# Substitutions in a nanobody designed against a DUF1871 family protein

Target, a DUF1871 family protein from an Ignavibacteria bacterium: MSKYLFNKINEILARWNPLDVPHFIASDEYKSYVNDIVSQGKDFDKIRSELKRILVDQMGLTFSDDIPEHSLDLDNVAKEIFNVL

Starting nanobody (both chains numbered sequentially): EVQLLESGGGLVQPGGSLRLSCAASGRTSSILYIGWFRQAPGKGREFVATINWSGGDAYYGDSVKGRFTISRDNSKNTAYLQMNSLRAEDTAVYYCAALVLVEDDEIDYITYRYWGQGTQVTVSS

Folding the sequences together gives this model.
Amino acid sequence: MSKYLFNKINEILARWNPLDVPHFIASDEYKSYVNDIVSQGKDFDKIRSELKRILVDQMGLTFSDDIPEHSLDLDNVAKEIFNVL
Amino acid sequence: EVQLLESGGGLVQPGGSLRLSCAASGRTSSILYIGWFRQAPGKGREFVATINWSGGDAYYGDSVKGRFTISRDNSKNTAYLQMNSLRAEDTAVYYCAALVLVEDDEIDYITYRYWGQGTQVTVSS
């Protein structure tokens, strides 16, 4: 994976900032997930599923597709990632 | 490598105060920041406060600024969250977390890698 692609995905994750940490921390906090997300390929459903897994299993956050705010937020991030791959 | 144990949660009336503690053990020299997060039922995790372990610089979430104070005592490897003027919306499980440098072959980065088990704070009349 190119450094350019790595940085673009990380910028999306840092702006999303699901832990809501200070910005100087957010720029680094999510770097460990970039490779796992990119490995899904240019596939919206696989990217979305991986983001959901990261939220729930890695970050310990609650998520439900029945809560519109959760679903819309995840859809938007997955679309941004899909568009740069 | 770092273990964190929260304490000090409980039931308190609106307007009251609580002080949470986060005791760190293990490789505590690796800690860059200690932070507090909270999660109310059915809500996402919310950043509360973080403090530079060595320098003492502190940062706060907008919803708690002016009411909560984070501090540390490095001789006890412990961070504290003083919560004043508590409100019903402060009801949550509070977690402490340790921000560390992760050294990777390709890239070094900082992350909240170690988390405590959480302590319940309930603000109710």

All structures and effects described here were predicted, and none rests on a binding measurement.

## Y109→H and I110→L

The mutant carrying Y109→H and I110→L in CDR3 was predicted to underperform the parent sequence (the best design so far, here the starting one). Y109 had lain against target D28, K31 and S32, and I110 against target I25 and D28. The mutant could not be placed reliably, so the cause remained unclear.

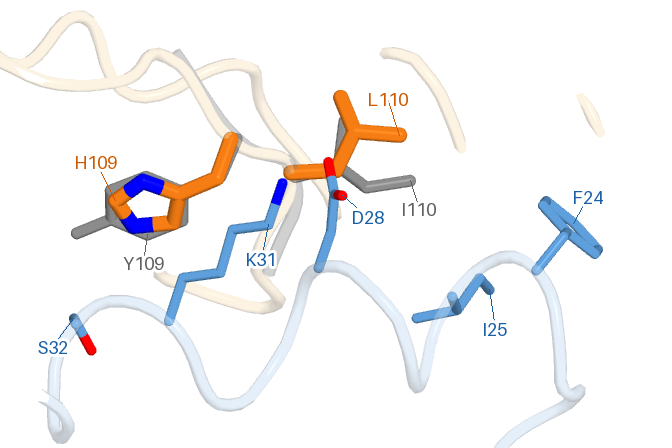
Y109→H and I110→L near target I25, D28, K31 and S32, with old side chains gray, new ones orange and target residues blue. Here and below, any dashes link polar atoms that lie close in one sampled model; a bond that most other predictions lack is treated as absent in the text.

## L32→Y and L99→R

The predicted consequence of L32→Y (CDR1) and L99→R (CDR3) was strengthened binding. Position 32 made no stable contact with either side chain. R99 kept leucine's packing on target I25 and added salt bridges to target D28 and E29, suggesting that a positive charge suited this acidic helical surface. Both substitutions were carried forward.

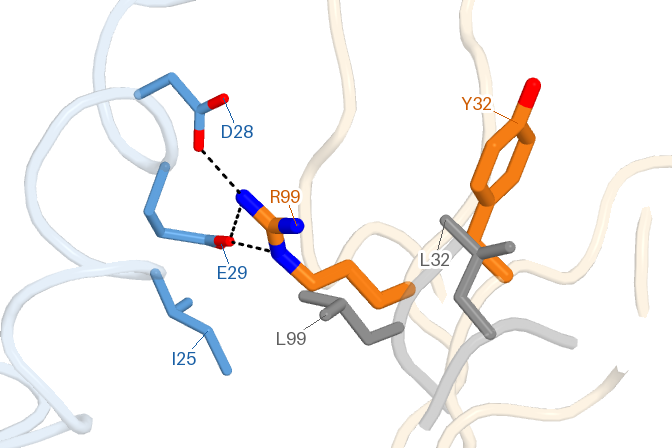
L99→R and L32→Y, with target I25, D28 and E29.

## Y33→W and R99→Y

For the Y33→W, R99→Y mutant, expected binding was far weaker than the parent's. In CDR1, W33 packed against target F24, which the tyrosine had only grazed. Y99 contacted target I25 and hydrogen-bonded to E29, but being neutral it lost the salt bridges, which probably outweighed the added packing.

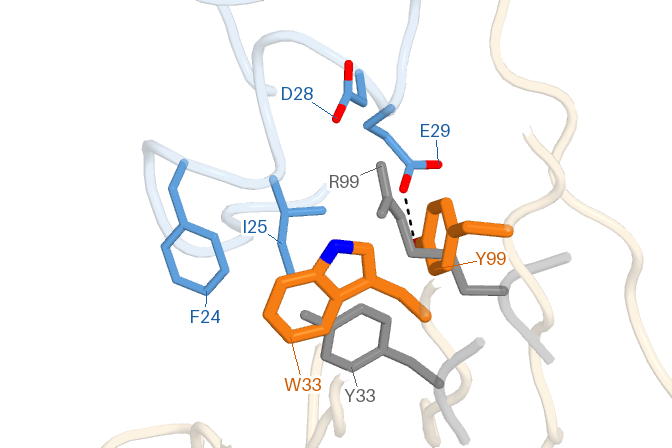
R99→Y and Y33→W, with target F24, I25, D28 and E29.

## T50→D and Y109→I

Swapping in T50→D (CDR2) and Y109→I gave a much weaker predicted binder with no dependable pose. The first put a charge near hydrophobic target I25, and the second removed the ring lying on target K31 and S32. Either could have been costly.

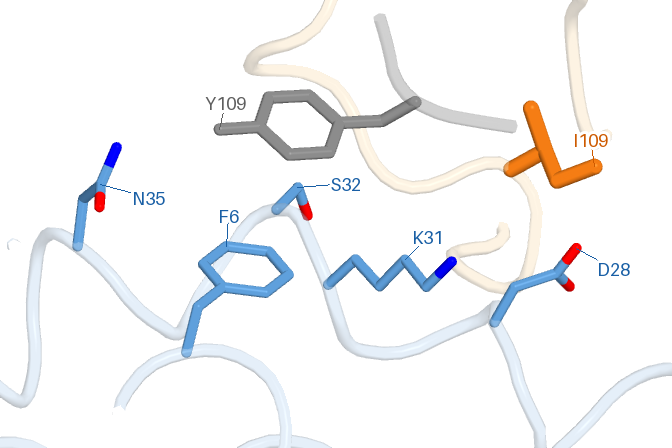
Y109→I laid onto the parent's pose, with target F6, D28, K31, S32 and N35.

## I110→P

The binder carrying I110→P alone was predicted to outperform the parent sequence, and replaced it. I110 had only brushed target D28 and E29, whereas proline packed against D28. Elsewhere in CDR3, V102 gained contact with target S32, and D104 hydrogen-bonded to target N35. Proline restricts the backbone and may have held the loop in a better-fitting shape.

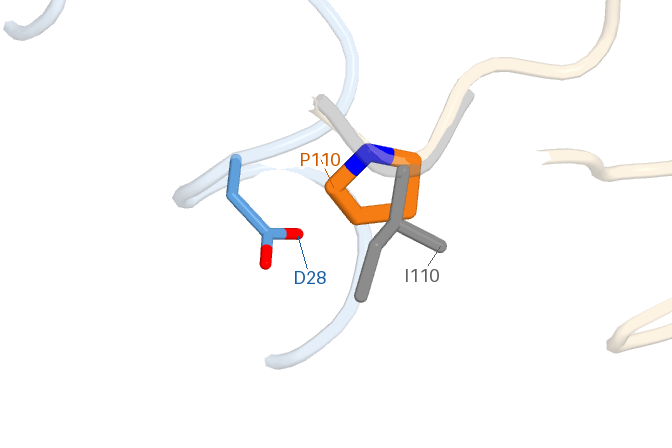
I110→P beside target D28.

## T50→M, P110→I and Y112→Q

The modelled consequence of T50→M, P110→I and Y112→Q was greatly weakened binding. M50 packed on target I25, but the pose shifted, and position 110 moved from target D28 to F6 and K31. In CDR3, Q112 lost tyrosine's packing and backbone hydrogen bond with target E29. Framework R45 also let go of target M59, G60 and L61.

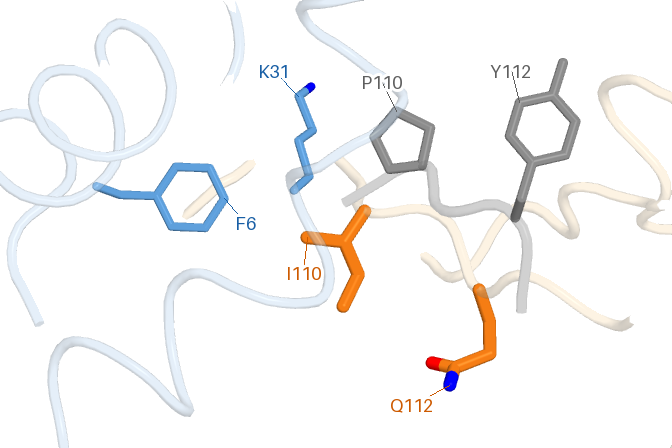
P110→I and Y112→Q with target F6 and K31, the parent laid onto the new pose.

## R99→L, T111→S and Y112→F

For the R99→L, T111→S, Y112→F mutant, expected binding fell far below the parent's. F112 kept the contacts with target E29 and added V21 and I25. In CDR3, S111 hydrogen-bonded to target E29, whereas threonine had engaged target S32 and Y33. L99 could form no salt bridges, a plausible but not isolated cause.

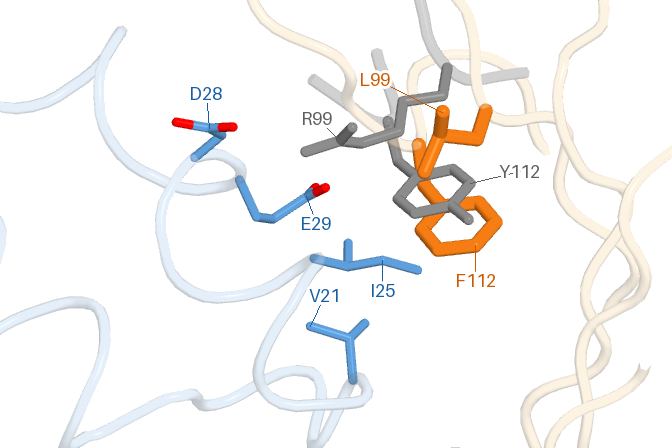
Y112→F and R99→L, with target V21, I25, D28 and E29.

## Y33→H, Y59→R and R99→Y

Introducing Y33→H, Y59→R and R99→Y produced a far weaker predicted binder whose placement was uncertain. The substitutions altered both tyrosines near target F24, including the packing partner Y59 in CDR2, and removed the charge paired with target D28 and E29.

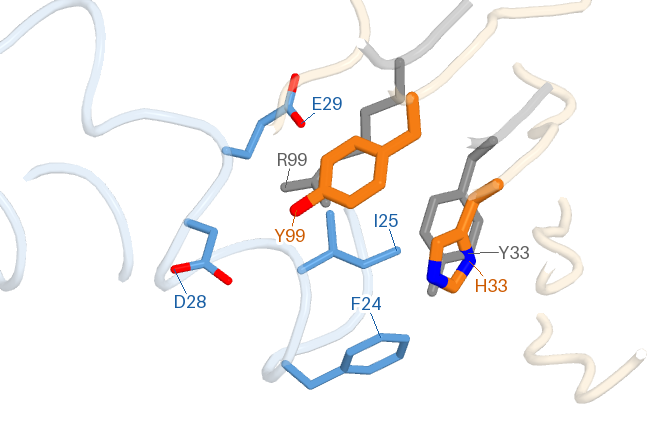
R99→Y and Y33→H, with target F24, I25, D28 and E29.

## V102→A, Y109→F and T111→I

The mutant carrying V102→A, Y109→F and T111→I was predicted to bind much more weakly than the parent, and had no reliable pose. All three original residues had contacted target S32. The substitutions shortened one and stripped hydroxyls from the others, including the hydrogen-bonding group of T111, but their effects could not be separated.

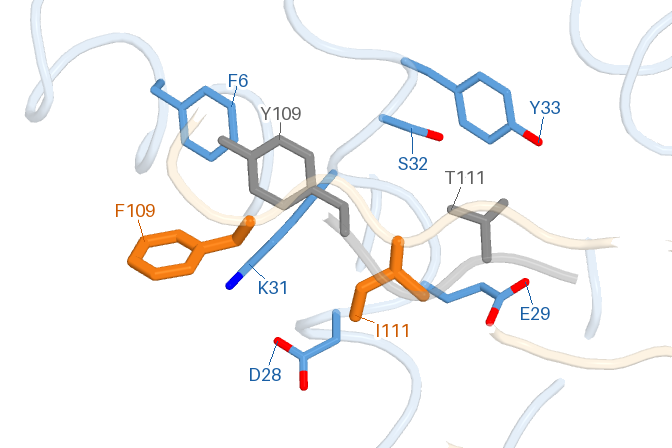
Y109→F and T111→I, with target F6, D28, E29, K31, S32 and Y33.

## P110→K

The computed consequence of P110→K alone was sharply weakened binding, without a trustworthy pose. Although lysine might have paired with target D28, this position apparently needed proline's compact shape or backbone restraint more than a charge.

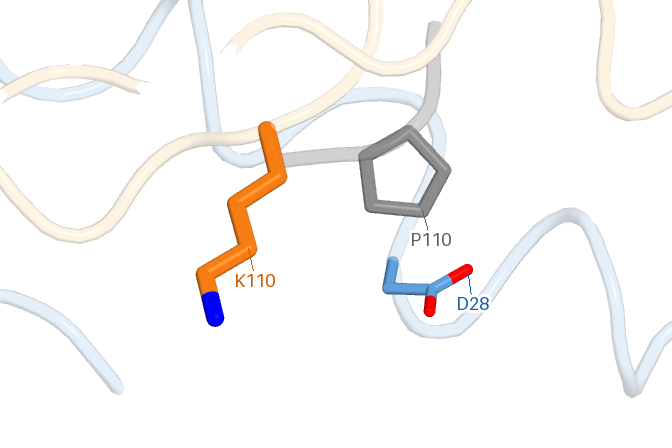
P110→K laid onto the parent's pose, beside target D28.

## P110→V and Y112→L

For the P110→V, Y112→L mutant, expected binding was far poorer than the parent's. The pose shifted: V110 left target D28 and only skimmed F6 and K31, while L112 lost target E29. Binder R45 again detached from target M59, G60 and L61. Aliphatic side chains seemed unable to replace the proline and aromatic ring together.

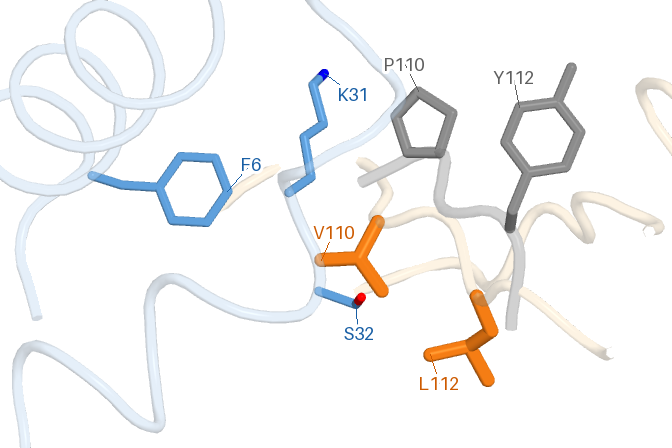
Y112→L and P110→V with target F6, K31 and S32, the parent laid onto the new pose.

## E103→R and Y112→F

Swapping in E103→R and Y112→F yielded a stronger predicted binder, which became the parent sequence. Position 103 in CDR3 had no lasting target contact before or after, and F112 engaged target E29 as tyrosine had. The hydroxyl thus appeared dispensable, but the contacts did not explain the gain.

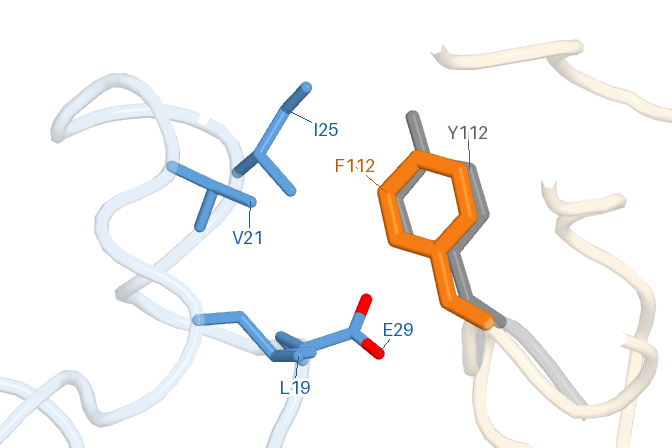
Y112→F, with target L19, V21, I25 and E29.

## G55→D and R99→L

The binder carrying G55→D and R99→L was predicted to fall far short of the parent. Position 55 in CDR2 stayed off the target. L99 packed on target E29 but lost arginine's salt bridges and its hydrogen bond to the target I25 backbone, and the pose shifted. Losing arginine was the likelier cause.

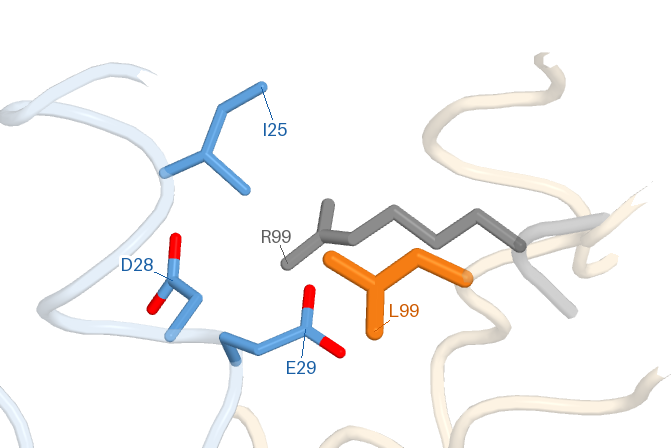
R99→L, with target I25, D28 and E29.

## Y33→W and Y109→Q

The predicted consequence of Y33→W and Y109→Q was weakened binding. W33 again packed on target F24. Q109 still lay against target K31 and S32 but lost F6, suggesting that glutamine did not fully replace the tyrosine ring.

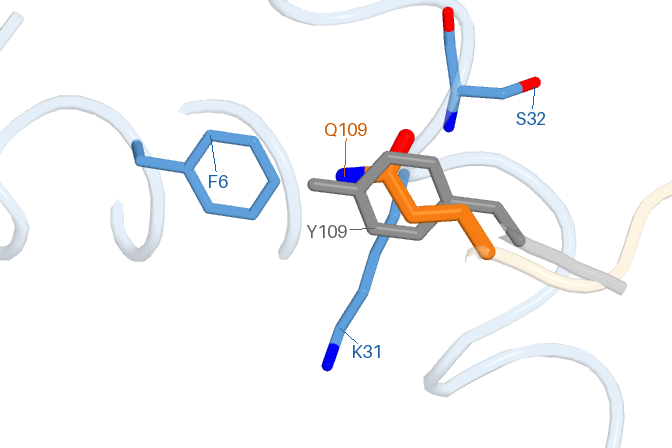
Y109→Q, with target F6, K31 and S32.

## Y109→W and T111→Y

For the Y109→W, T111→Y mutant, expected binding was much weaker than the parent's. W109 lost target F6, and Y111 packed on target E29 and S32 without threonine's hydrogen bond. The R99 salt bridge to target D28 and the D104 hydrogen bond to target N35 also disappeared, perhaps because the bulkier rings displaced CDR3.

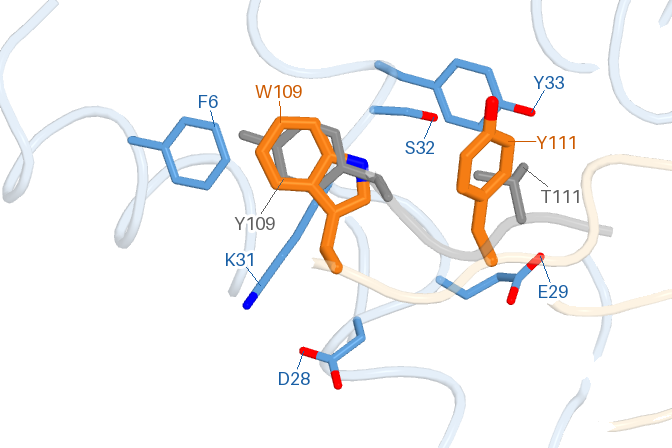
Y109→W and T111→Y, with target F6, D28, E29, K31, S32 and Y33.

## V102→I, Y109→W and F112→L

Introducing V102→I, Y109→W and F112→L gave a far weaker predicted binder that could not be positioned with confidence. The substitutions enlarged two side chains beside target S32 and removed the ring on target E29, so crowding and lost packing were both possible causes.

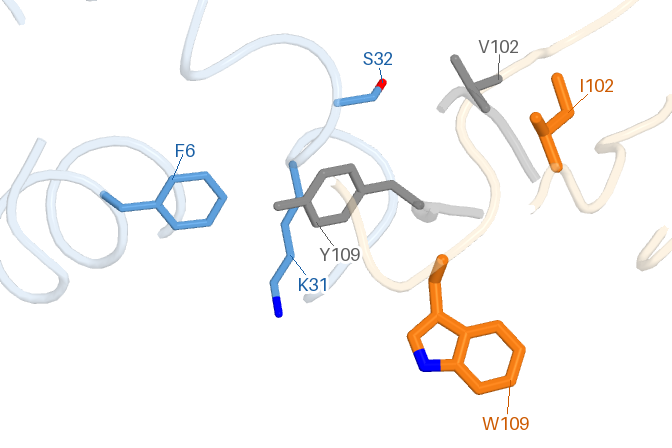
Y109→W and V102→I laid onto the parent's pose, with target F6, K31 and S32.

## R99→N and Y109→L

The mutant carrying R99→N and Y109→L was predicted to underperform the parent by a wide margin. The shorter, neutral N99 hydrogen-bonded to target E29 in place of the salt bridges. L109 retained target K31 and S32 but not F6. Both losses probably contributed.

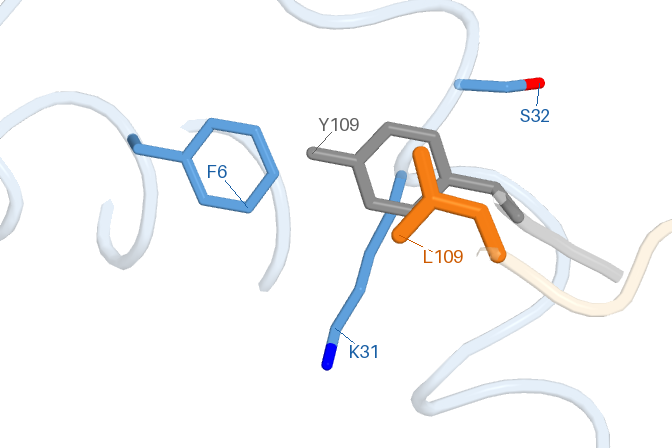
Y109→L, with target F6, K31 and S32.

## G55→D, D57→S and L101→F

The modelled consequence of G55→D and D57→S (CDR2) with L101→F (CDR3) was strengthened binding, and all three were carried forward. None of these positions held a stable target contact before or after, and V102 lost its packing on target S32. The contacts therefore left the improvement unexplained.

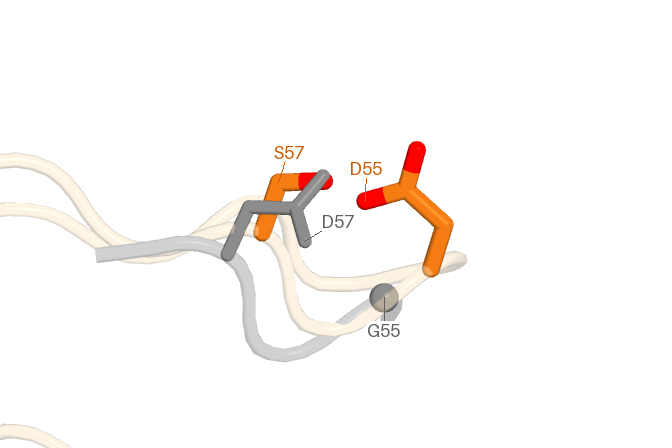
G55→D and D57→S, with no target residue close enough to be drawn.

## Y59→F and F112→Y

For the Y59→F, F112→Y mutant, expected binding was on par with that of the parent, which was retained. F59 still packed on target F24, and Y112 kept the same contacts with target E29. At both positions the ring seemed to matter more than the hydroxyl.

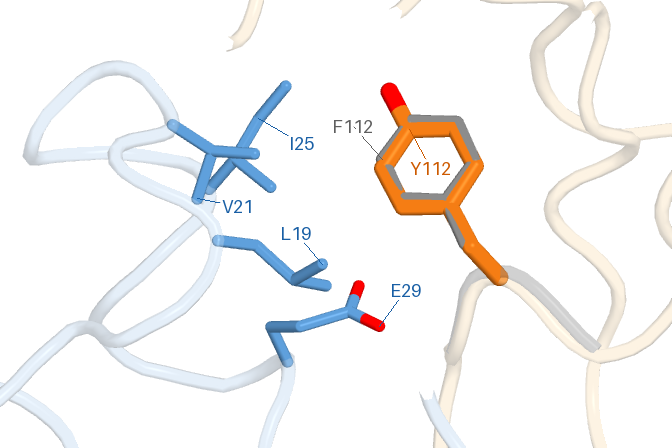
F112→Y, with target L19, V21, I25 and E29.

## Final design and target preferences

The best design combined L32→Y, G55→D, D57→S, L99→R, L101→F, E103→R, I110→P and Y112→F. It had a confidently modelled interface and was predicted to bind far better than the starting nanobody.

Final sequence: EVQLLESGGGLVQPGGSLRLSCAASGRTSSIYYIGWFRQAPGKGREFVATINWSDGSAYYGDSVKGRFTISRDNSKNTAYLQMNSLRAEDTAVYYCAARVFVRDDEIDYPTFRYWGQGTQVTVSS

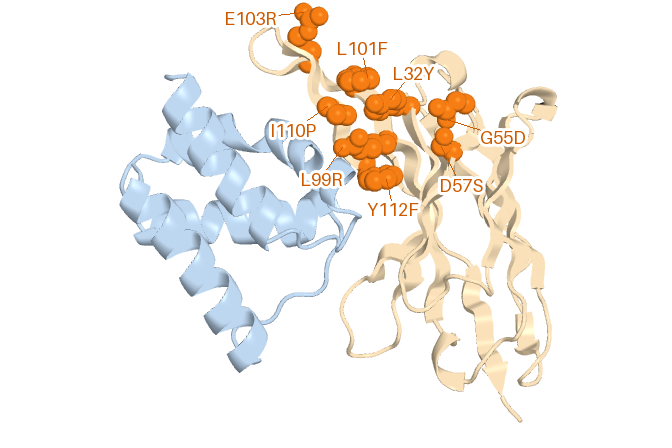
The final complex, with the target pale blue, the binder pale orange and side chains that differ from the start as orange spheres.

The predictions favored a CDR3 fitted to the target's helical surface around D28 and E29. This called for arginine at 99 to pair with both acids, proline at 110 against D28, and phenylalanine or tyrosine at 112 against E29. Tyrosine at 109 spanned target F6, K31 and S32, and the small, polar T111 hydrogen-bonded to target E29 in the final model. D104 and R113 added hydrogen bonds to target N35 and Q58.

Outside CDR3, an aromatic residue at 59 covered target F24. Framework F37, F47 and W115 packed on the target loop from L19 to P22, while Q39 and R45 held the target segment from M59 to T62. These framework residues were never varied.

The predictions disfavored neutral residues at 99, lysine at 110, non-aromatic residues at 112, bulky residues at 111 and every replacement tried for Y109. Only the preference at 110 was established by single substitutions; the others were inferred from combined mutants.